# Substitutions in a nanobody against an E. coli DUF4760 protein

The target, a DUF4760 domain-containing protein from Escherichia coli: MQYIESLHTLKQVHRSGKSFRSYVFPCDGCIITDEEMAERRKFQYILNFYERVAVSIREGIYDEKMIKRTSYTTVVETYDIAEPLIKAIRESINSDTTYQEFEWLVRRWKANPLRKNESEFK

The starting nanobody: QVQLVESGGGPVEAGGSLRLSCAASGRTSSIFSIAWFRQAPGKEREFLSVLFWREGAISIADSVKGRFTMSRDPAKITVYLQMNGLKPEDTAVYYCAADSSFDYDGYRSPDRYDDWGQGTQVTVSS

Predicted structure:
Amino acid sequence: MQYIESLHTLKQVHRSGKSFRSYVFPCDGCIITDEEMAERRKFQYILNFYERVAVSIREGIYDEKMIKRTSYTTVVETYDIAEPLIKAIRESINSDTTYQEFEWLVRRWKANPLRKNESEFK
Amino acid sequence: QVQLVESGGGPVEAGGSLRLSCAASGRTSSIFSIAWFRQAPGKEREFLSVLFWREGAISIADSVKGRFTMSRDPAKITVYLQMNGLKPEDTAVYYCAADSSFDYDGYRSPDRYDDWGQGTQVTVSS
């Protein structure tokens, strides 16, 4: 539920054409609404979710092949959508490592993309 | 550690205004947010407002929206609480608090904040 809602919200904002940077830096001294705070929480939820998945894969807790076969497109597309948001967040908290494991996983998978199972014909 | 010092409290007549200041020092580069709380005698701490330091965004509690506002001076590493239309029920000790955790959840809870000032008394006479 919260994962699905958070991913949906991220994709809706992306499709709206609004800048993710403007969600992090709306203007100096702007009062933000409860709805805008809820969106920020949903963005943080989805980014934290994939950061934990990435750590679990790096540490061998999750089967990377299984996760890649089931989730390749979703993981890679979500990162590509969220990359400007991640950069803005790093700036806002003065960190260059926040969500680096999610970034690591996506770079790793882009370097070796999911391929069709051609041997399935046998 | 962030050190926080509130100032600007004191007696004020109902309908009056005060501006509270909260000056931060120490490891101020770690600040994610600074919030104002108040505590009336015999009551729990009440969230008033939060400023997300580098973002510049502010959230204000519904109970004081329209009367209280928050601002900052980055050069002095100071936040302000402007209180207008003060009422006797605004009488409390006012605290600022700082959080260094990147988390948009729970910012209204005192438990989220690592560093607290000692507070400044505001007393609103009728």

The site combines a target loop, Phe25 to Ile32, with helices bearing charged residues (Asp34, Arg40, Arg41) and hydrophobic ones (Val24, Met37, Ile89, Ile93). The binder's CDR2 pairs with the loop backbone, while CDR3 lies against the helices. Numbering is sequential along each chain, not by an antibody scheme. Every structure and binding outcome here is computed rather than measured.

## Tyrosine in place of Arg108

What follows when this CDR3 charge becomes an aromatic ring?

Prediction: The variant comes out far behind the starting design. Arg108 forms a salt bridge with target Asp34, which neutral tyrosine cannot replace. That may explain why no reliable pose emerges.

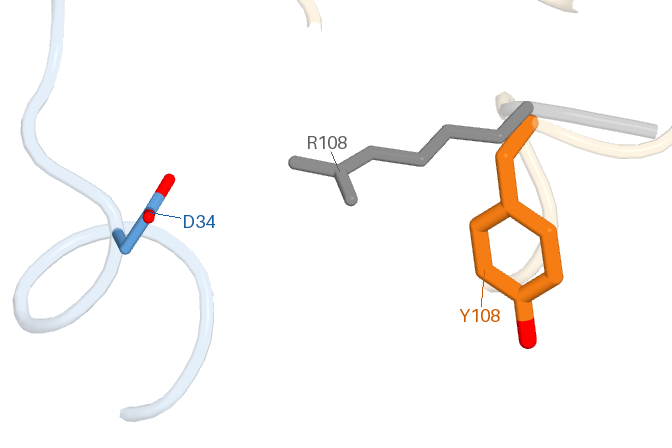
Tyrosine in place of Arg108 near target Asp34, with the old side chain gray, the new orange and target residues blue. Only one of the repeated predictions is pictured each time, with dashes for its possible hydrogen bonds; the discussion ignores those that don't recur across predictions.

## Serine in place of Ala57, glycine in place of Asp103, lysine in place of Arg108

How do these CDR2 and CDR3 substitutions fare together?

Prediction: They fall far behind the start, leaving the binder's placement uncertain. Originally, Ala57 rests against target Pro26 and Ile32, Asp103 grazes Gln44, and Arg108 pairs with Asp34. Lysine keeps the charge, but no substitution can be blamed individually.

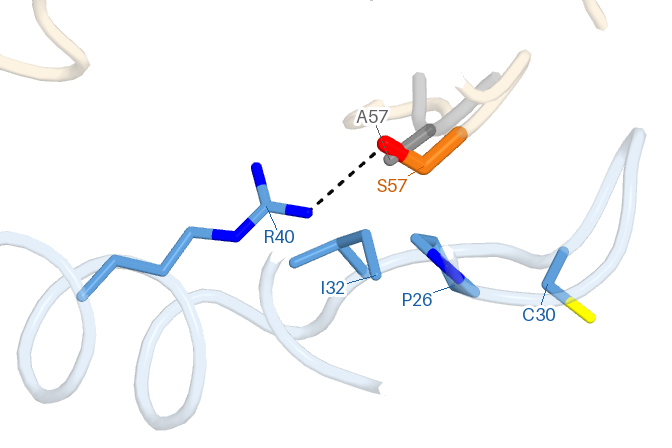
Serine in place of Ala57, near target Pro26 and Ile32.

## Proline in place of Phe102

Does proline suit this CDR3 position?

Prediction: It comes out far behind, without a dependable pose. Phe102 nestles against target Ile89, Ile93 and Tyr99, and its backbone hydrogen-bonds to Gln44. Proline probably sacrifices that packing and constrains the backbone.

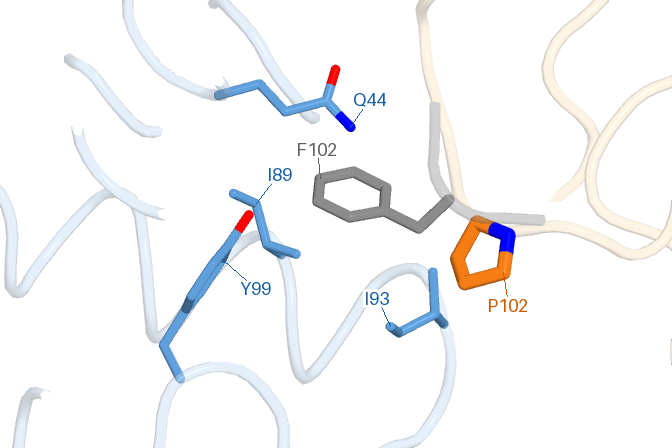
Proline in place of Phe102, near target Gln44, Ile89, Ile93 and Tyr99.

## Alanine in place of Arg54

What does shortening this CDR2 side chain do?

Prediction: The design drops far behind, and its docking is unresolved. Arg54 lies along target Ser92 and Asn94, which alanine is probably too short to reach.

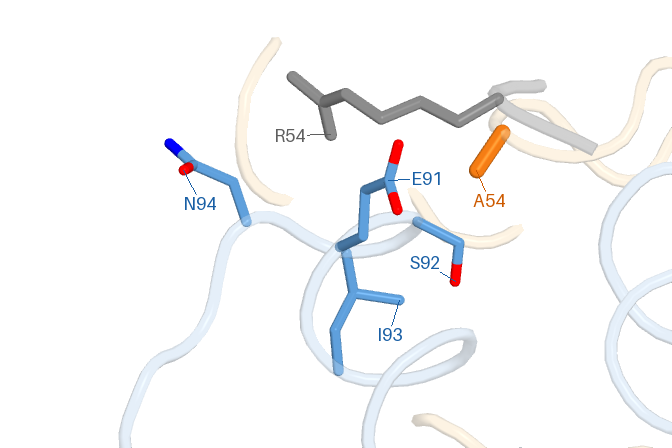
Alanine in place of Arg54, near target Ser92 and Asn94.

## Glycine in place of Ala57

Does removing a CDR2 methyl group matter?

Prediction: This variant comes out ahead and becomes the best design so far. Glycine only brushes target Pro26 and Ile32, where alanine packed. However, binder Phe52 now meets Ile32, and binder Glu55 gains a salt bridge with target Arg40. Glycine's flexibility may let CDR2 settle more favorably.

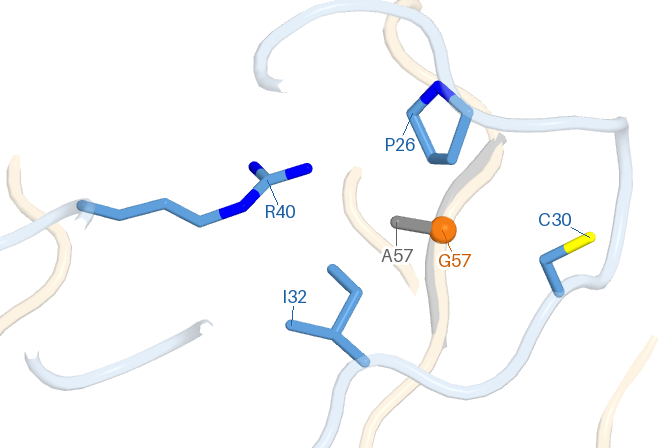
Glycine in place of Ala57, near target Pro26, Ile32 and Arg40.

## Tyrosine in place of Phe32, leucine in place of Gly56, proline in place of Gly57

What happens when CDR1 and CDR2 change together?

Prediction: The result is far behind the best design so far, with no trustworthy pose. Beforehand, Phe32 touches target Ile93, Gly56 hydrogen-bonds to the Gly29 backbone, and Gly57 skims the same loop. Replacing both glycines may distort CDR2, though the effects are not separated.

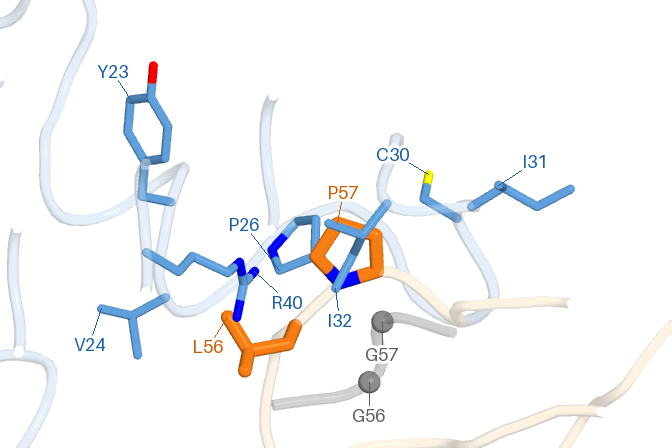
Leucine in place of Gly56 and proline in place of Gly57, overlaid on the earlier pose near target Pro26 and Ile32.

## Tryptophan in place of Gly56

How does a large ring fare here in CDR2?

Prediction: Far behind, and the complex cannot be modelled confidently. Gly56 bonds backbone to backbone with target Gly29, a close approach that may leave little room for tryptophan.

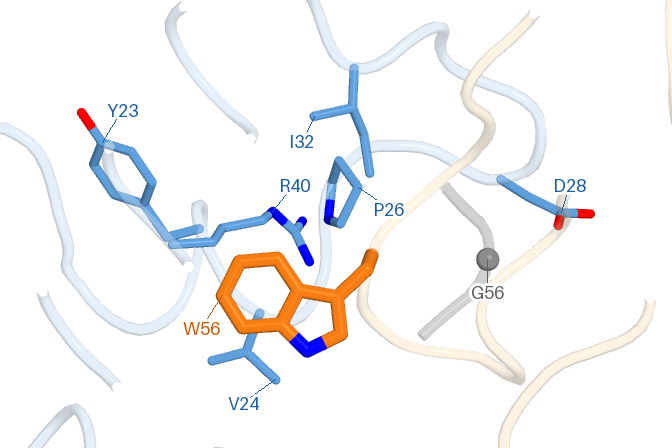
Tryptophan in place of Gly56, overlaid on the earlier pose near target Tyr23, Pro26 and Asp28.

## Glutamine in place of Glu55

What if this CDR2 acid becomes an amide?

Prediction: The variant comes out behind. Glutamine keeps the contacts with target Val24 and Ser92 and adds a hydrogen bond to Ser92, but loses the Arg40 salt bridge. The charge appears to matter more.

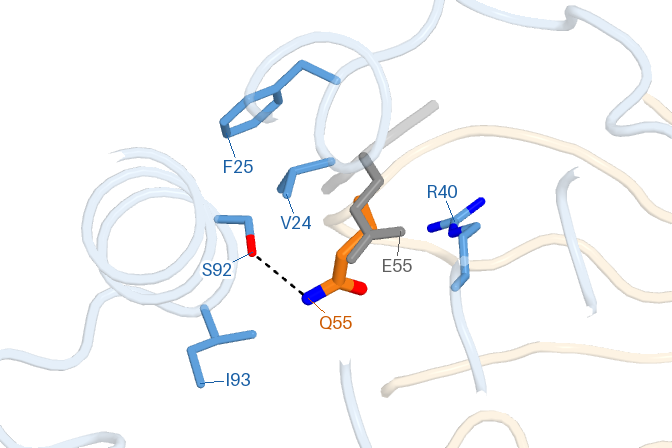
Glutamine in place of Glu55, near target Val24, Arg40 and Ser92.

## Methionine in place of Phe102

Are these hydrophobic residues interchangeable in CDR3?

Prediction: Methionine lands far behind, without a convincing pose. Together with the proline result, this suggests that target Ile89, Ile93 and Tyr99 favor a broad, rigid ring.

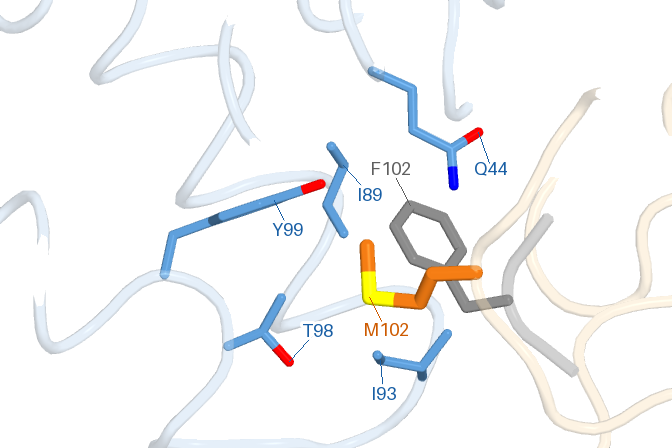
Methionine in place of Phe102, near target Ile89, Ile93 and Tyr99.

## Tyrosine in place of Ser59

What does enlarging this CDR2 residue do?

Prediction: Tyrosine comes out ahead and is carried forward with Gly57. Serine scarcely reaches target Ile32, whereas tyrosine lies against Asp34 and Met37 and hydrogen-bonds to Asp34. Its length plausibly puts both ring and hydroxyl to use. Elsewhere, binder Phe52 gains contact with target Arg40, while binder Tyr104 trades Met37 for Arg41.

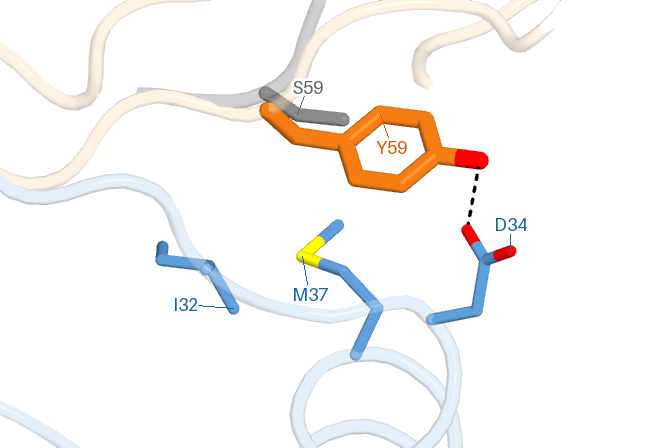
Tyrosine in place of Ser59, near target Ile32, Asp34 and Met37.

## Tyrosine in place of Glu55, arginine in place of Gly56, isoleucine in place of Tyr59

Where does this reworked CDR2 land?

Prediction: It ends up far behind, its position on the target uncertain. Gone are the side chains that bond to target Arg40 (Glu55) and Asp34 (Tyr59), and arginine adds bulk where Gly56 meets target Gly29. Any of these could contribute.

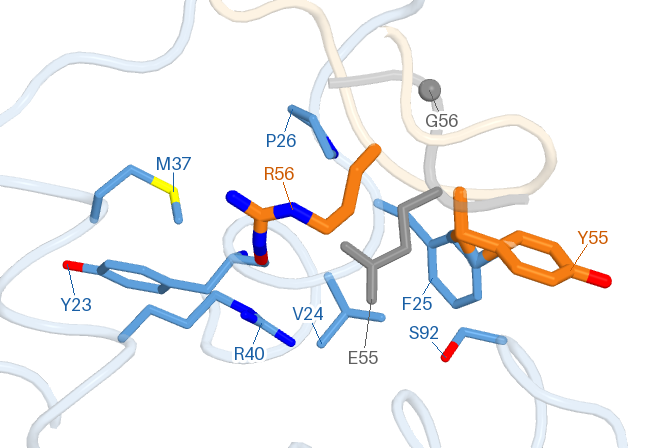
Tyrosine in place of Glu55 and arginine in place of Gly56, near target Val24, Pro26 and Arg40.

## Tryptophan in place of Asp105

How does a ring compare with this CDR3 acid?

Prediction: It comes out behind. Tryptophan keeps contact with target Arg41 and reaches Gln2, but binder Phe52 and Glu55 lose packing against Arg40 and Ser92, respectively. An acid may better suit positively charged Arg41.

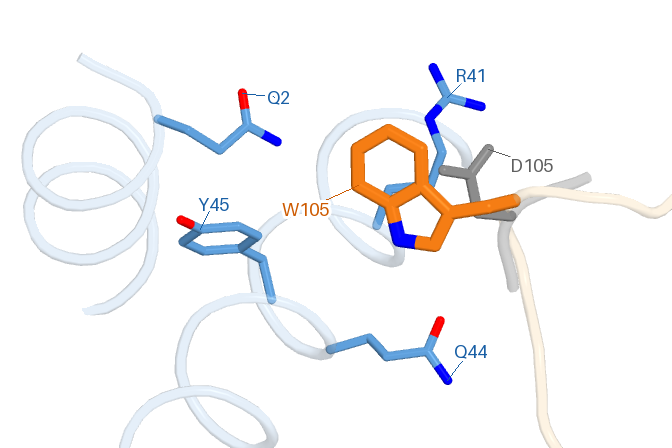
Tryptophan in place of Asp105, near target Gln2 and Arg41.

## Asparagine in place of Gly56, tryptophan in place of Tyr104, glutamate in place of Tyr107

What comes of this CDR2 and CDR3 combination?

Prediction: The variant moves ahead, and all three substitutions are kept. Tyr104 lay against target Arg40, Arg41 and Gln44; tryptophan stays on Arg40 and reaches hydrophobic Val24, Phe43, Leu85 and Ile89. Glu107 turns a hydrogen bond with target Arg41 into a salt bridge. Asn56 loses the backbone bond to target Gly29, and binder Arg72 its salt bridge with Asp28. This variant alone cannot apportion credit.

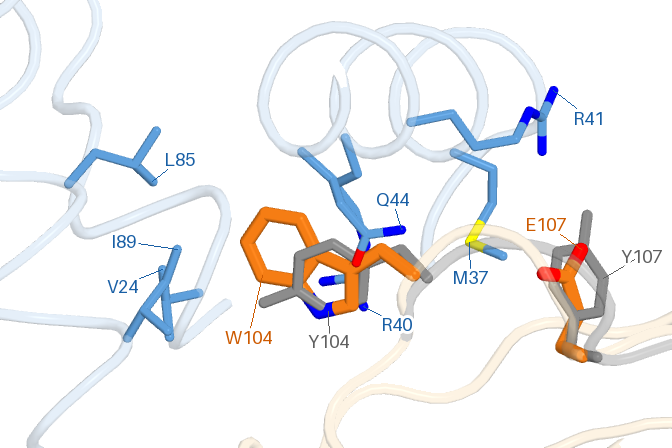
Tryptophan in place of Tyr104 and glutamate in place of Tyr107, near target Val24, Arg41, Leu85 and Ile89.

## Tyrosine in place of Trp104

What if only this position reverts?

Prediction: The design slips far behind. Tyrosine returns to target Arg40, Arg41 and Gln44, giving up the hydrophobic contacts, and binder Asp103 loses its hydrogen bond to Gln44. This isolates tryptophan's importance, probably because its larger ring buries more nonpolar surface.

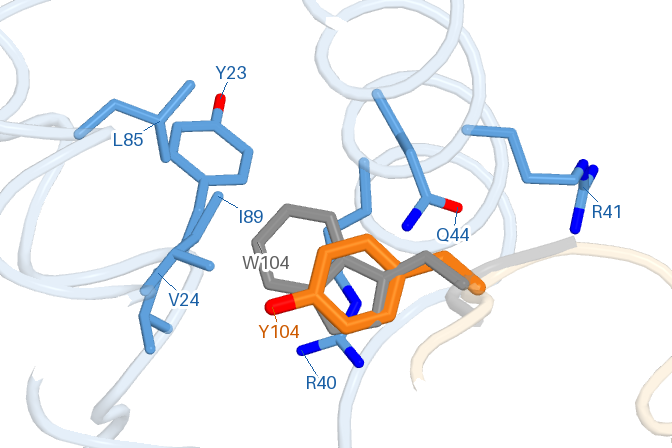
Tyrosine in place of Trp104, near target Val24, Gln44, Leu85 and Ile89.

## Glycine in place of Glu55, glutamate in place of Tyr59, glutamine in place of Asp103

How does redistributing acids across CDR2 and CDR3 turn out?

Prediction: Far behind, with no credible pose. The replaced residues bond to target Arg40, Asp34 and Gln44, respectively. Glu59 might also repel Asp34, but the causes remain entangled.

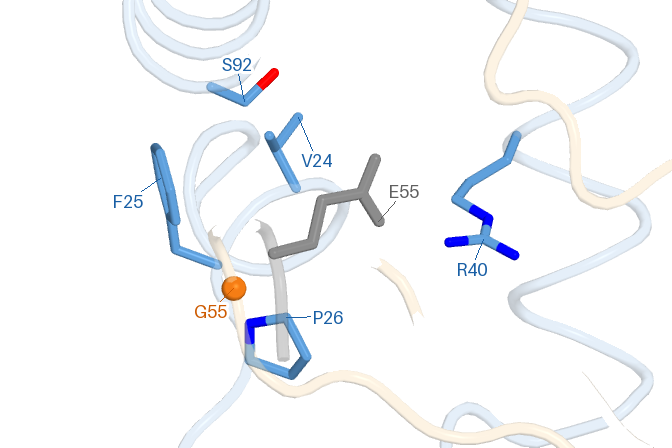
Glycine in place of Glu55, near target Val24 and Arg40.

## Histidine in place of Asn56

Does a small ring suit this CDR2 position?

Prediction: Histidine comes out behind. Asparagine only skims the target loop, while histidine contacts Asp28 and restores the Gly29 backbone bond, so local contacts do not explain the result. Binder Trp104 trades target Phe43 for Gln44, which may contribute.

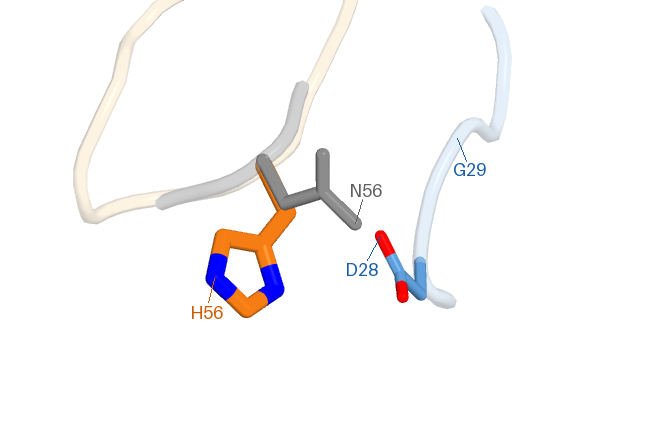
Histidine in place of Asn56, near target Asp28 and Gly29.

## Serine in place of Phe52, phenylalanine in place of Ile58, tyrosine in place of Asp105

What does rearranging rings across CDR2 and CDR3 bring?

Prediction: This variant falls far behind. Ser52 loses the packing against target Ile32 and Met37, while Phe58 preserves isoleucine's contacts. Tyr105 gains hydrogen bonds but forfeits a salt bridge with target Arg41, and binder Trp104 loses Phe43 and Leu85. Reduced hydrophobic burial is a plausible cause, though no substitution is isolated.

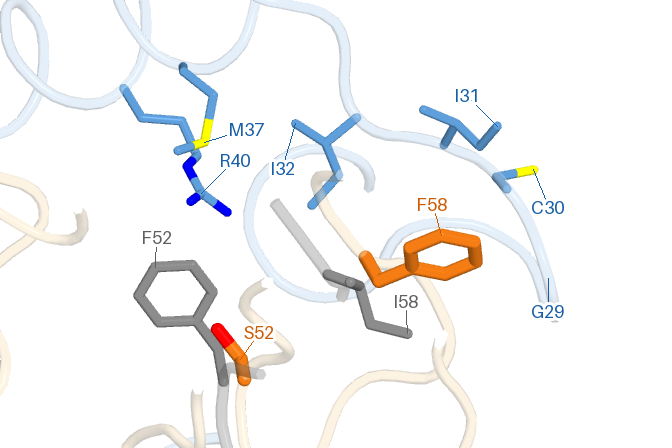
Phenylalanine in place of Ile58 and serine in place of Phe52, near target Ile31, Ile32 and Met37.

## What this target wants from a binder

The best design overall carries Asn56, Gly57, Tyr59, Trp104 and Glu107. It comes out far ahead of the start in the prediction, with a confidently modelled interface.

Its sequence: QVQLVESGGGPVEAGGSLRLSCAASGRTSSIFSIAWFRQAPGKEREFLSVLFWRENGIYIADSVKGRFTMSRDPAKITVYLQMNGLKPEDTAVYYCAADSSFDWDGERSPDRYDDWGQGTQVTVSS

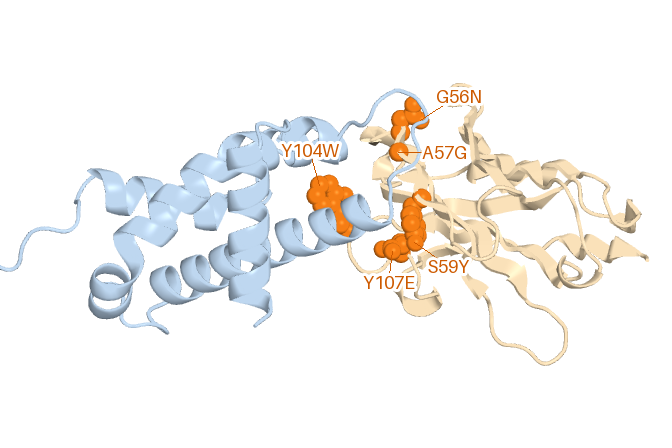
The final complex, with the target pale blue, the binder pale orange and side chains that differ from the start as orange spheres.

In CDR3, the predictions favor aromatic anchors: Phe102 against target Ile89, Ile93 and Tyr99, and Trp104 against Val24, Phe43 and Leu85. They also favor acids facing the target's arginines, with Glu55 at Arg40 and Asp105 at Arg41. Glu107 fits that pattern but is never tested alone.

In CDR2, the favored design pairs the Ile58 backbone with target Cys30 and Ile32, keeps glycine at 57, and sets Phe52 and Tyr59 against target Met37, with Tyr59 hydrogen-bonding to Asp34. The predictions argue against bulky residues at binder position 56, smaller side chains at 102 or 104, neutralizing Glu55 or Asp105, and giving up Arg54 or Arg108.